# Reading a nanobody interface on SdhE

The nanobody covers a largely helical surface of the FAD assembly factor SdhE, where nonpolar side chains and a tyrosine lie among charged and polar groups.

Target sequence: MTEPAETRLKRLRMRSMRRGIKEMDILLMRFSEARLATLTPAELDLYEVLLEENDQDLYQWVTGQTDPPEHLAPLIAQVRAVSTG

Starting nanobody: QVQLVESGGGLVQPGGSLRLSCAASGSTFSINNMGWYRQAPGKQRELVAHIILLVILDYADSVKGRFTISRDNAKNTVYLQMNSLKPEDTAVYYCNERTLGPGEDDPGKYEFYDSWGQGTQVTVSS

A model of the two together, with the target as the first chain:
């Protein structure tokens, strides 16, 4: 069973905007607005993995306090880049 | 441990402008979550402006349209451009850096940790 593409994007936008830390709300909202509609299905799969992570880890990775896991590092770099450049 | 040094305060007439700087040095972590607070005599310290990376998170309602927070990524420096200053802006202005880490009593529960500079006085006199 495959979720329709528009439904998937809507769900992921909601998950991006409803975090437990205000900073993560804003940073993920900006990323989703800038990039989500242009991600491939494989990239969307990886973004869903990223969204399963807790807000404390995401915050530390995006702000550079700690390094992200290797498989998430490219996406974390994109999240950061939307808000630095 | 991060060290924060504010500069750029002073005496200015109403309607004037000042530019505050906060230079950050030393660090146990990245310094990407920073802000400006102020405290007038007899009042509590209040948020003025807050920035994460290059994204402005918030301004106090009383300063919107007059103050601008910004960051120079290359210099680890945050600025507060203050225009159209009013006597009620008179206060000591403090730079803040905020990190997120495990709680002291409950390491599974993360808390924000704040670092502060010594402050710079801004006086707006009529």
């Amino acid at each position: 069973m495959t979720e329709p593409a528009e439904t998937r994007l809507k769900r992921l936008r909601m998950r991006s905007m409803r975090r437990g830390i205000k900073e993560m709300d804003i940073l993920l909202m900006r990323f989703s607005e800038a990039r989500l509609a242009t991600l491939t299905p494989a990239e969307l799969d990886l973004y869903e993995v990223l969204l399963e992570e807790n807000d404390q880890d995401l915050y530390q990775w995006v702000t550079g306090q700690t390094d992200p896991p290797e498989h998430l590092a490219p996406l974390i770099a994109q999240v950061r880049a939307v808000s630095t450049g | 441990q991060v060290q924060l040094v504010e500069s750029g305060g002073g005496l200015v007439q109403p309607g004037g402008s000042l530019r505050l700087s906060c230079a950050a040095s030393g660090s146990t972590f990245s310094i990407n979550n920073m802000g400006w607070y102020r405290q007038a005599p007899g009042k509590q310290r209040e948020l003025v402006a807050h920035i994460i990376l290059l994204v402005i998170l918030d301004y106090a309602d009383s300063v919107k349209g007059r103050f601008t927070i910004s960051r120079d990524n290359a210099k680890n420096t945050v600025y507060l451009q203050m225009n159209s200053l009013k006597p009620e802006d008179t206060a000591v202005y403090y730079c803040n850096e905020r990190t997120l880490g495990p709680g002291e009593d409950d390491p599974g529960k993360y808390e924000f940790y704040d670092s502060w500079g010594q402050g710079t006085q801004v006086t707006v006199s009529s």

The structures here are computed rather than measured, so every effect on binding is a prediction. Residues are numbered sequentially along each chain, without an antibody numbering scheme. Each candidate changes the working design, meaning the best nanobody so far, within its binding loops CDR1, CDR2 and CDR3.

## The binding loops and the target helices

What does S30A/D58M/R98N do to the starting nanobody? The predicted effect is strongly negative. Beforehand, binder S30 grazes target T63 and G64, binder D58 grazes target K22, and binder R98 makes a backbone hydrogen bond to target Y59. The candidate has no reliable pose, so the loss cannot be traced to any one loop.

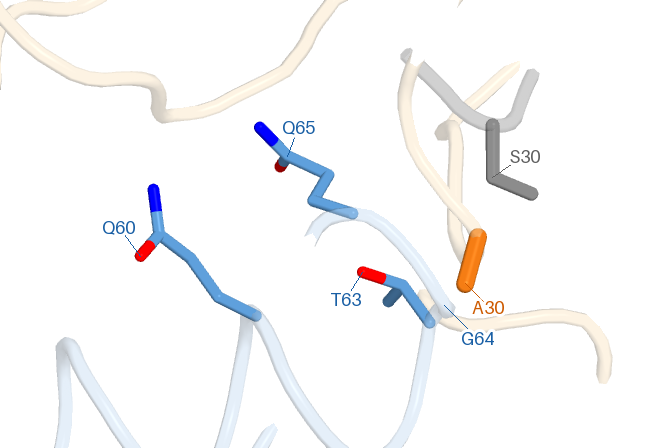
S30A laid onto the earlier pose near target T63 and G64, with the old side chain gray, the new one orange and target residues blue. Here and below, any dashes link polar atoms that lie close in one sampled model; the text goes by what most predictions agree on, which may be fewer bonds.

How does I52V in CDR2 fare? Predicted binding is weaker. Isoleucine rests against target E23, L27 and T63, whereas valine, one carbon smaller, reaches only L27. Neighboring binder L53 also loses target R80, suggesting that the longer side chain helps seat this loop.

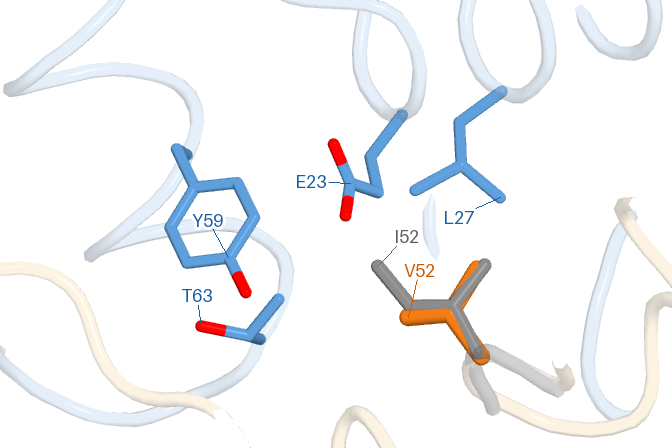
I52V beside target E23, L27, Y59 and T63.

What follows from L53V/L100Y/Y110D? It is predicted to diminish binding greatly. In the working design, binder L53 lies against target R80, S83 and T84, while binder L100 and Y110 in CDR3 both cover target Q56. A shorter leucine substitute, a bulky phenol and a new charge could each disturb that packing, but no dependable complex emerges to distinguish them.

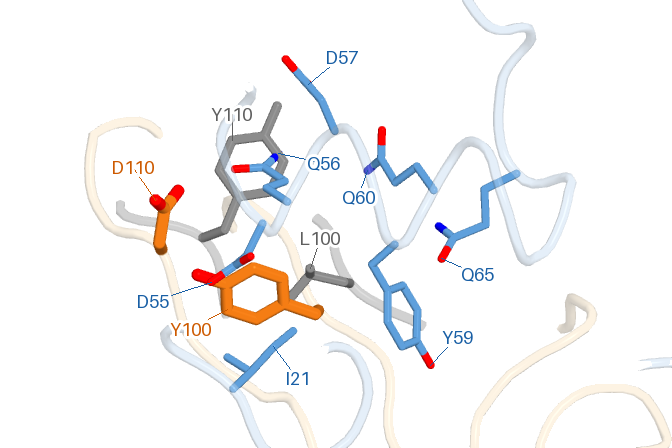
L100Y and Y110D near target Q56, Y59 and Q60.

Does G103P in CDR3 matter here? It is predicted to be harmless, with no clear benefit, and is not kept. Neither glycine nor proline steadily touches the target in this setting, and binder T99 loses its contact with target Q65 at little apparent cost.

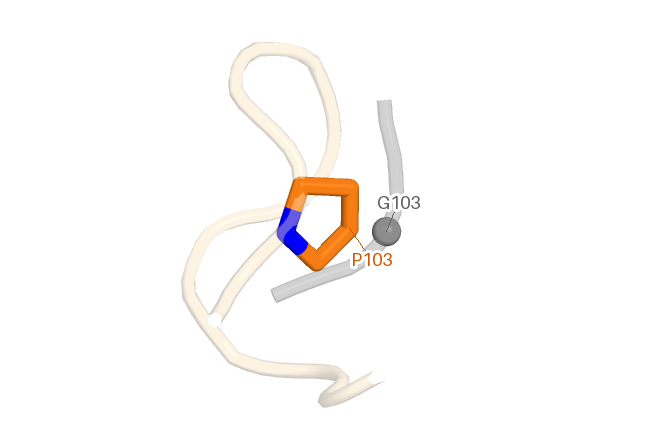
G103P, with no target residue close enough to be drawn.

What happens with L53N/R98Y/L100K? The candidate is predicted to bind far more weakly, and its placement is uncertain. It gives up the leucines that lie against target R80, S83 and T84 on one side and target Q56 and Y59 on the other. Burying an amide and a charge there may be costly, although R98Y could also contribute.

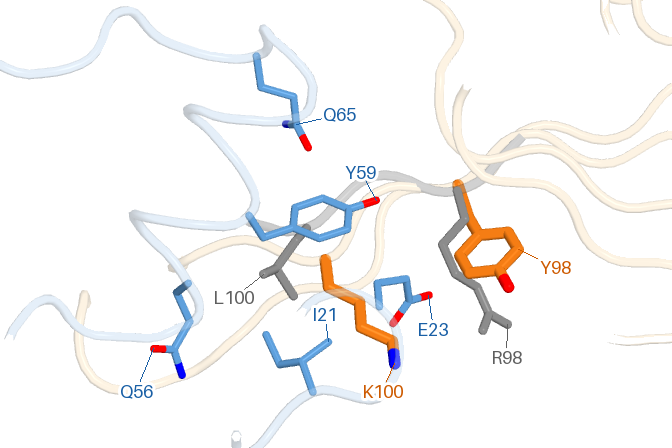
L100K and R98Y laid onto the earlier pose near target E23, Q56 and Y59.

And the more hydrophobic combination N32L/L54F/R98L? The predicted effect is negative. Binder L32 loses the hydrogen bond that asparagine makes to the backbone of target T63, and binder L98 only brushes target Y59. Binder F54 keeps the backbone bond to target S83 and adds packing there. The lost polar contacts plausibly outweigh the added packing, and the starting nanobody remains the working design.

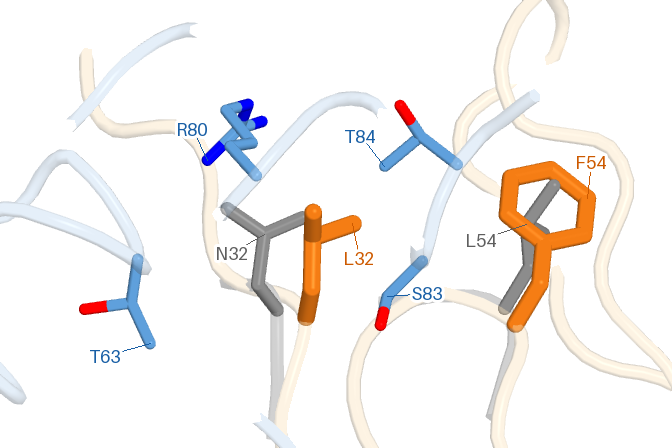
L54F and N32L near target T63, R80, S83 and T84.

What comes of F29S/L100F/E104R? It is predicted to boost binding and becomes the working design. Binder F100 retains leucine's contacts with target Q56, Y59 and Q60 and extends to I21, though its backbone bond to target Q65 disappears. Binder S29 also releases Q65, and position 104 has no steady contact before or after.

Elsewhere, binder I52 gains target Y59 and binder V55 gains target I26, while binder R98 and T99 lose contacts. An aromatic ring spanning target I21 and Y59 is a reasonable explanation, but the changes are not tested separately.

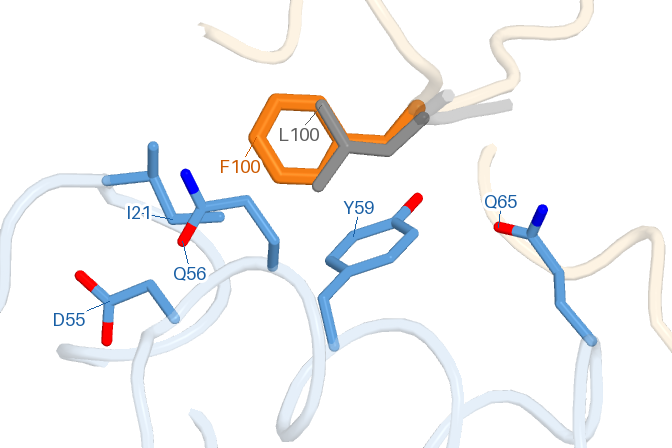
L100F among target I21, Q56, Y59 and Q65.

## CDR2 beside target K22, E23 and I26

How does the new working design respond to S30A/L57Y/G103P? Predicted binding is much weaker. Before the changes, binder S30 touches target Q65, and binder L57 lies along target K22, E23 and I26. Without a trustworthy pose, the fate of those contacts is unknown.

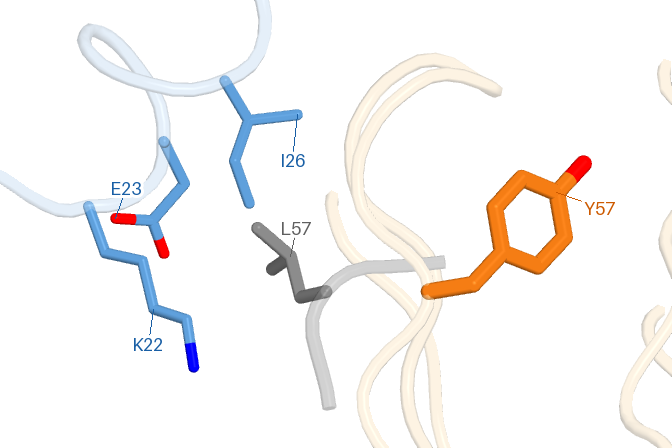
L57Y laid onto the earlier pose beside target K22, E23 and I26.

What does L57Y do alone? It is predicted to be very harmful. Tyrosine keeps leucine's packing partners and hydrogen-bonds to target E23, which also gains a salt bridge from binder R98. Binder F100 loses its backbone bond to target Q60, but the contacts do not explain so large a decline. New polar interactions do not guarantee a better prediction.

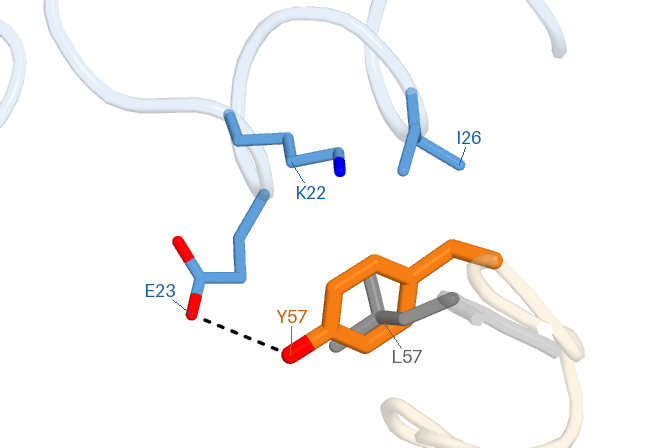
L57Y against target K22, E23 and I26.

What about L53Y/L57R/Y110S? The predicted effect is strongly negative, with no settled binding geometry. Binder R57 would bring positive charge near target K22, binder Y53 might crowd the target helix at R80, and binder S110 lacks the ring that covers target Q56 and Q60. These remain possibilities, and the working design stands.

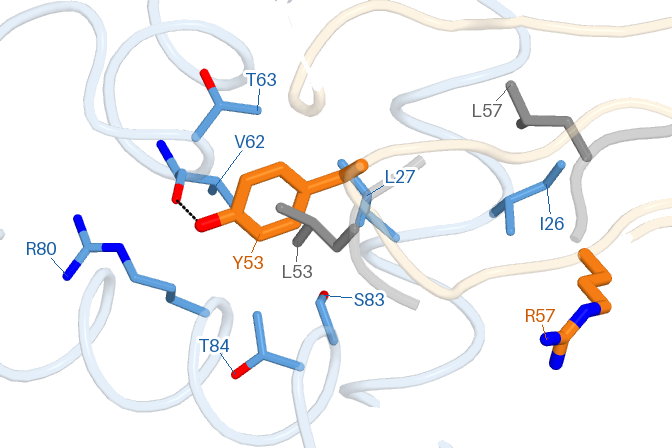
L53Y and L57R near target I26, L27, R80 and S83.

## The patches around target Y59 and S83

Where does L53V/R98L/F100L lead? This candidate is predicted to bind much more weakly and cannot be placed reliably. It removes the ring that reaches target I21, shortens the side chain against target R80, S83 and T84, and replaces an arginine that only skims target Y59. Thinner packing at both patches may be responsible.

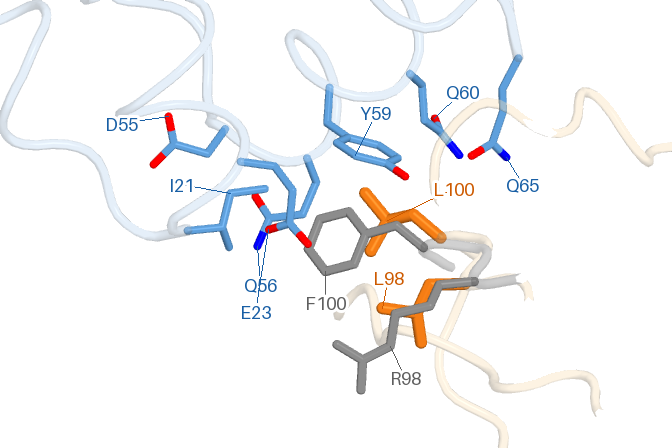
F100L and R98L near target I21, E23, Q56 and Y59.

What is the effect of F112L in CDR3? It is predicted to diminish binding. Phenylalanine contacts target I21, E23 and Y59, while leucine holds none of them steadily. Binder R98 regains its backbone bond to target Y59, but binder V55 loses target I26. The ring's reach and flat face appear useful here.

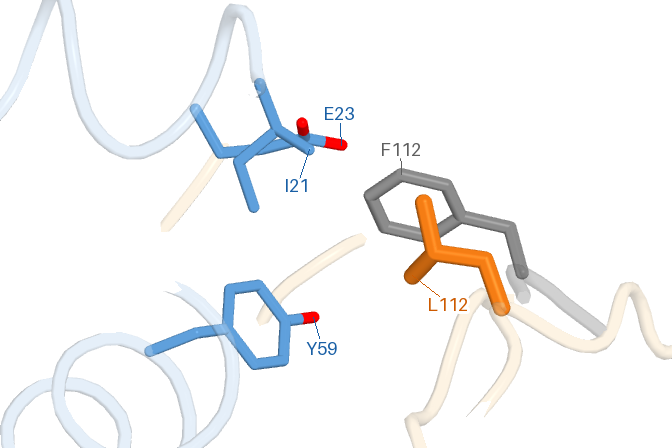
F112L beside target I21, E23 and Y59.

Does L54I, a swap between isomers in CDR2, make a difference? Predicted binding is weaker. Both residues bond backbone to backbone with target S83 and rest on T84, and isoleucine adds packing against S83. The contacts offer no clear reason, though branching nearer the backbone might strain the loop.

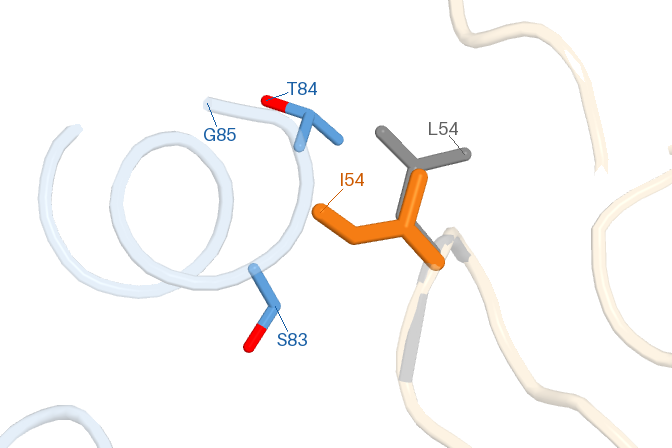
L54I beside target S83, T84 and G85.

How do the charges introduced by N32D/L57R/F100D fare? They are predicted to be very harmful, and no convincing pose results. Aspartate cannot donate the hydrogen bond that binder N32 makes to the target T63 backbone, and it seems a poor substitute for binder F100 against target I21 and Y59. Binder R57 may also be repelled by target K22.

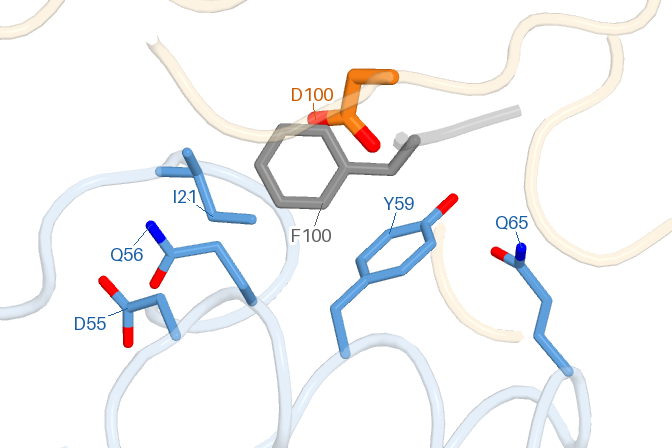
F100D laid onto the earlier pose near target I21, D55, Q56 and Y59.

What results from N33Y/I52V/F100V, one change in each loop? Predicted binding is far weaker. The hydrogen bonds from binder N33 to target E23 and Y59 give way to glancing contact by tyrosine. Binder V52 again holds only target L27, and binder V100 loses target I21 despite regaining a backbone bond to Q65. The center of the interface seems to loosen, and none of the changes is kept.

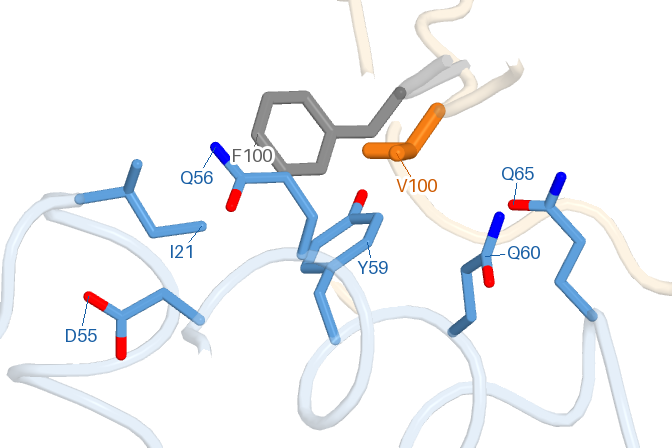
F100V among target I21, Q56, Y59, Q60 and Q65.

## CDR2 and CDR3 along target G20 to R30

What does I56P/L57Y/T99S do? The predicted effect is positive, and this becomes the working design. As it does alone, binder Y57 keeps leucine's packing and bonds to target E23, with the binder R98 salt bridge forming and the binder F100 backbone bond disappearing. Binder N33 now also rests against target E23, and binder L53 reaches target L27.

Binder I56 only grazes target I26, and neither P56 nor S99 has a steady contact. Since tyrosine alone is predicted to be very harmful, one or both companions evidently matter. Proline may shape CDR2 to accommodate the ring, but that is an inference.

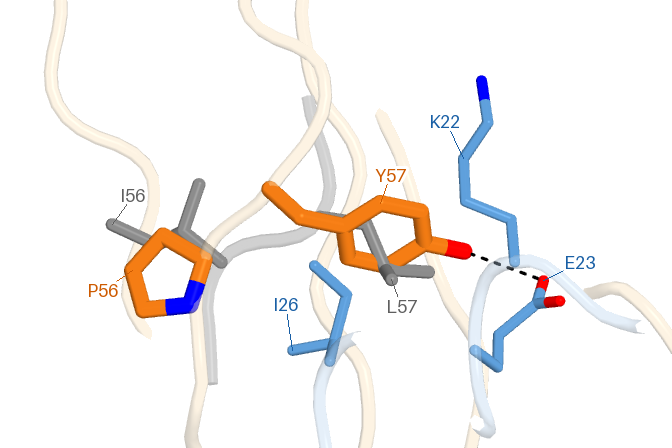
L57Y and I56P near target K22, E23 and I26.

How does I52V/V55S/F112L compare? It is predicted to diminish binding sharply. Binder S55 hydrogen-bonds to target R30 and S83 but gives up valine's contact with I26. Binder V52 trades target Y59 for I26, and binder L112 lets go of target I21 and Y59. The salt bridge to target E23 also vanishes. I52V and F112L are each unfavorable alone in earlier designs, so serine's share is unclear.

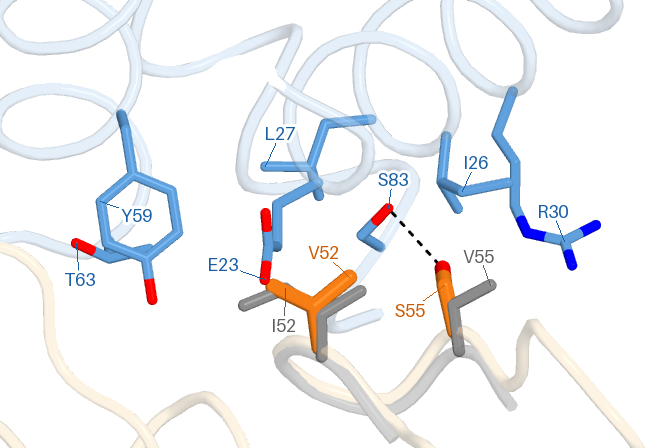
I52V and V55S among target I26, L27, R30, Y59 and S83.

What does G103P do in the present working design? It is predicted to be helpful and is kept. Glycine has no steady contact, and proline only brushes target G20 and I21. Elsewhere, binder N32 gains a hydrogen bond to target R80, and binder R98 and S99 gain backbone bonds to target Y59 and Q60 respectively, while binder F100 leaves target I21 and Y59. Proline probably acts through loop shape, and its earlier neutral result suggests that the benefit depends on the surrounding sequence.

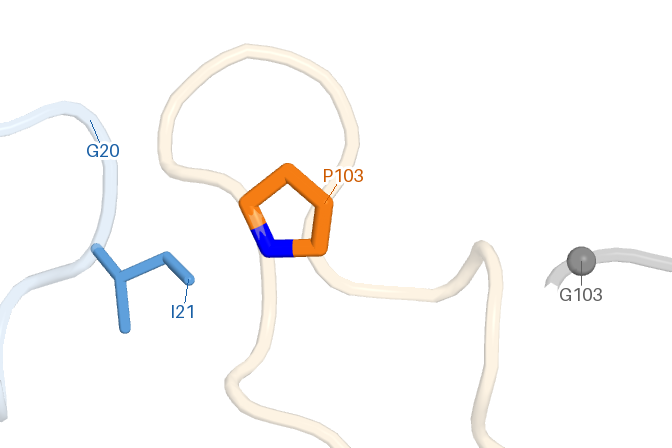
G103P near target G20 and I21, with the old binder laid onto the new pose.

## The whole interface

The best design carries F29S/I56P/L57Y/T99S/L100F/G103P/E104R. It is predicted to bind far more tightly than the starting nanobody, with a confidently modeled interface.

Its sequence: QVQLVESGGGLVQPGGSLRLSCAASGSTSSINNMGWYRQAPGKQRELVAHIILLVPYDYADSVKGRFTISRDNAKNTVYLQMNSLKPEDTAVYYCNERSFGPPRDDPGKYEFYDSWGQGTQVTVSS

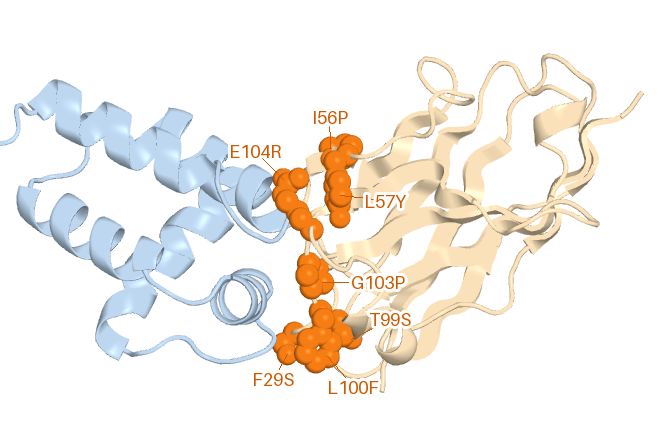
The whole final complex, with the target pale blue, the binder pale orange and side chains that differ from the start as orange spheres.

The predictions favor a hydrophobic CDR2 along the target helices: binder I52 against target E23, I26 and L27, binder L53 and V55 reaching target S83, and leucine over isoleucine at binder position 54. In CDR3 they favor phenylalanine at 112 and, with less direct support, at 100.

Around this packing, the best model has matched polar partners. Binder N32 bonds to target T63 and R80, and binder N33, Y57 and R98 converge on target E23. Binder D58 and R104 form salt bridges with target K22 and D25 respectively, though neither is tested alone.

The predictions disfavor smaller side chains at binder positions 52 and 112, along with combinations that replace N32, N33 or L53 or put charge at 57 or 100. They favor binder Y57 only in the company of P56 and S99, and P103 only in the later design, so each change is best judged together with the loops around it.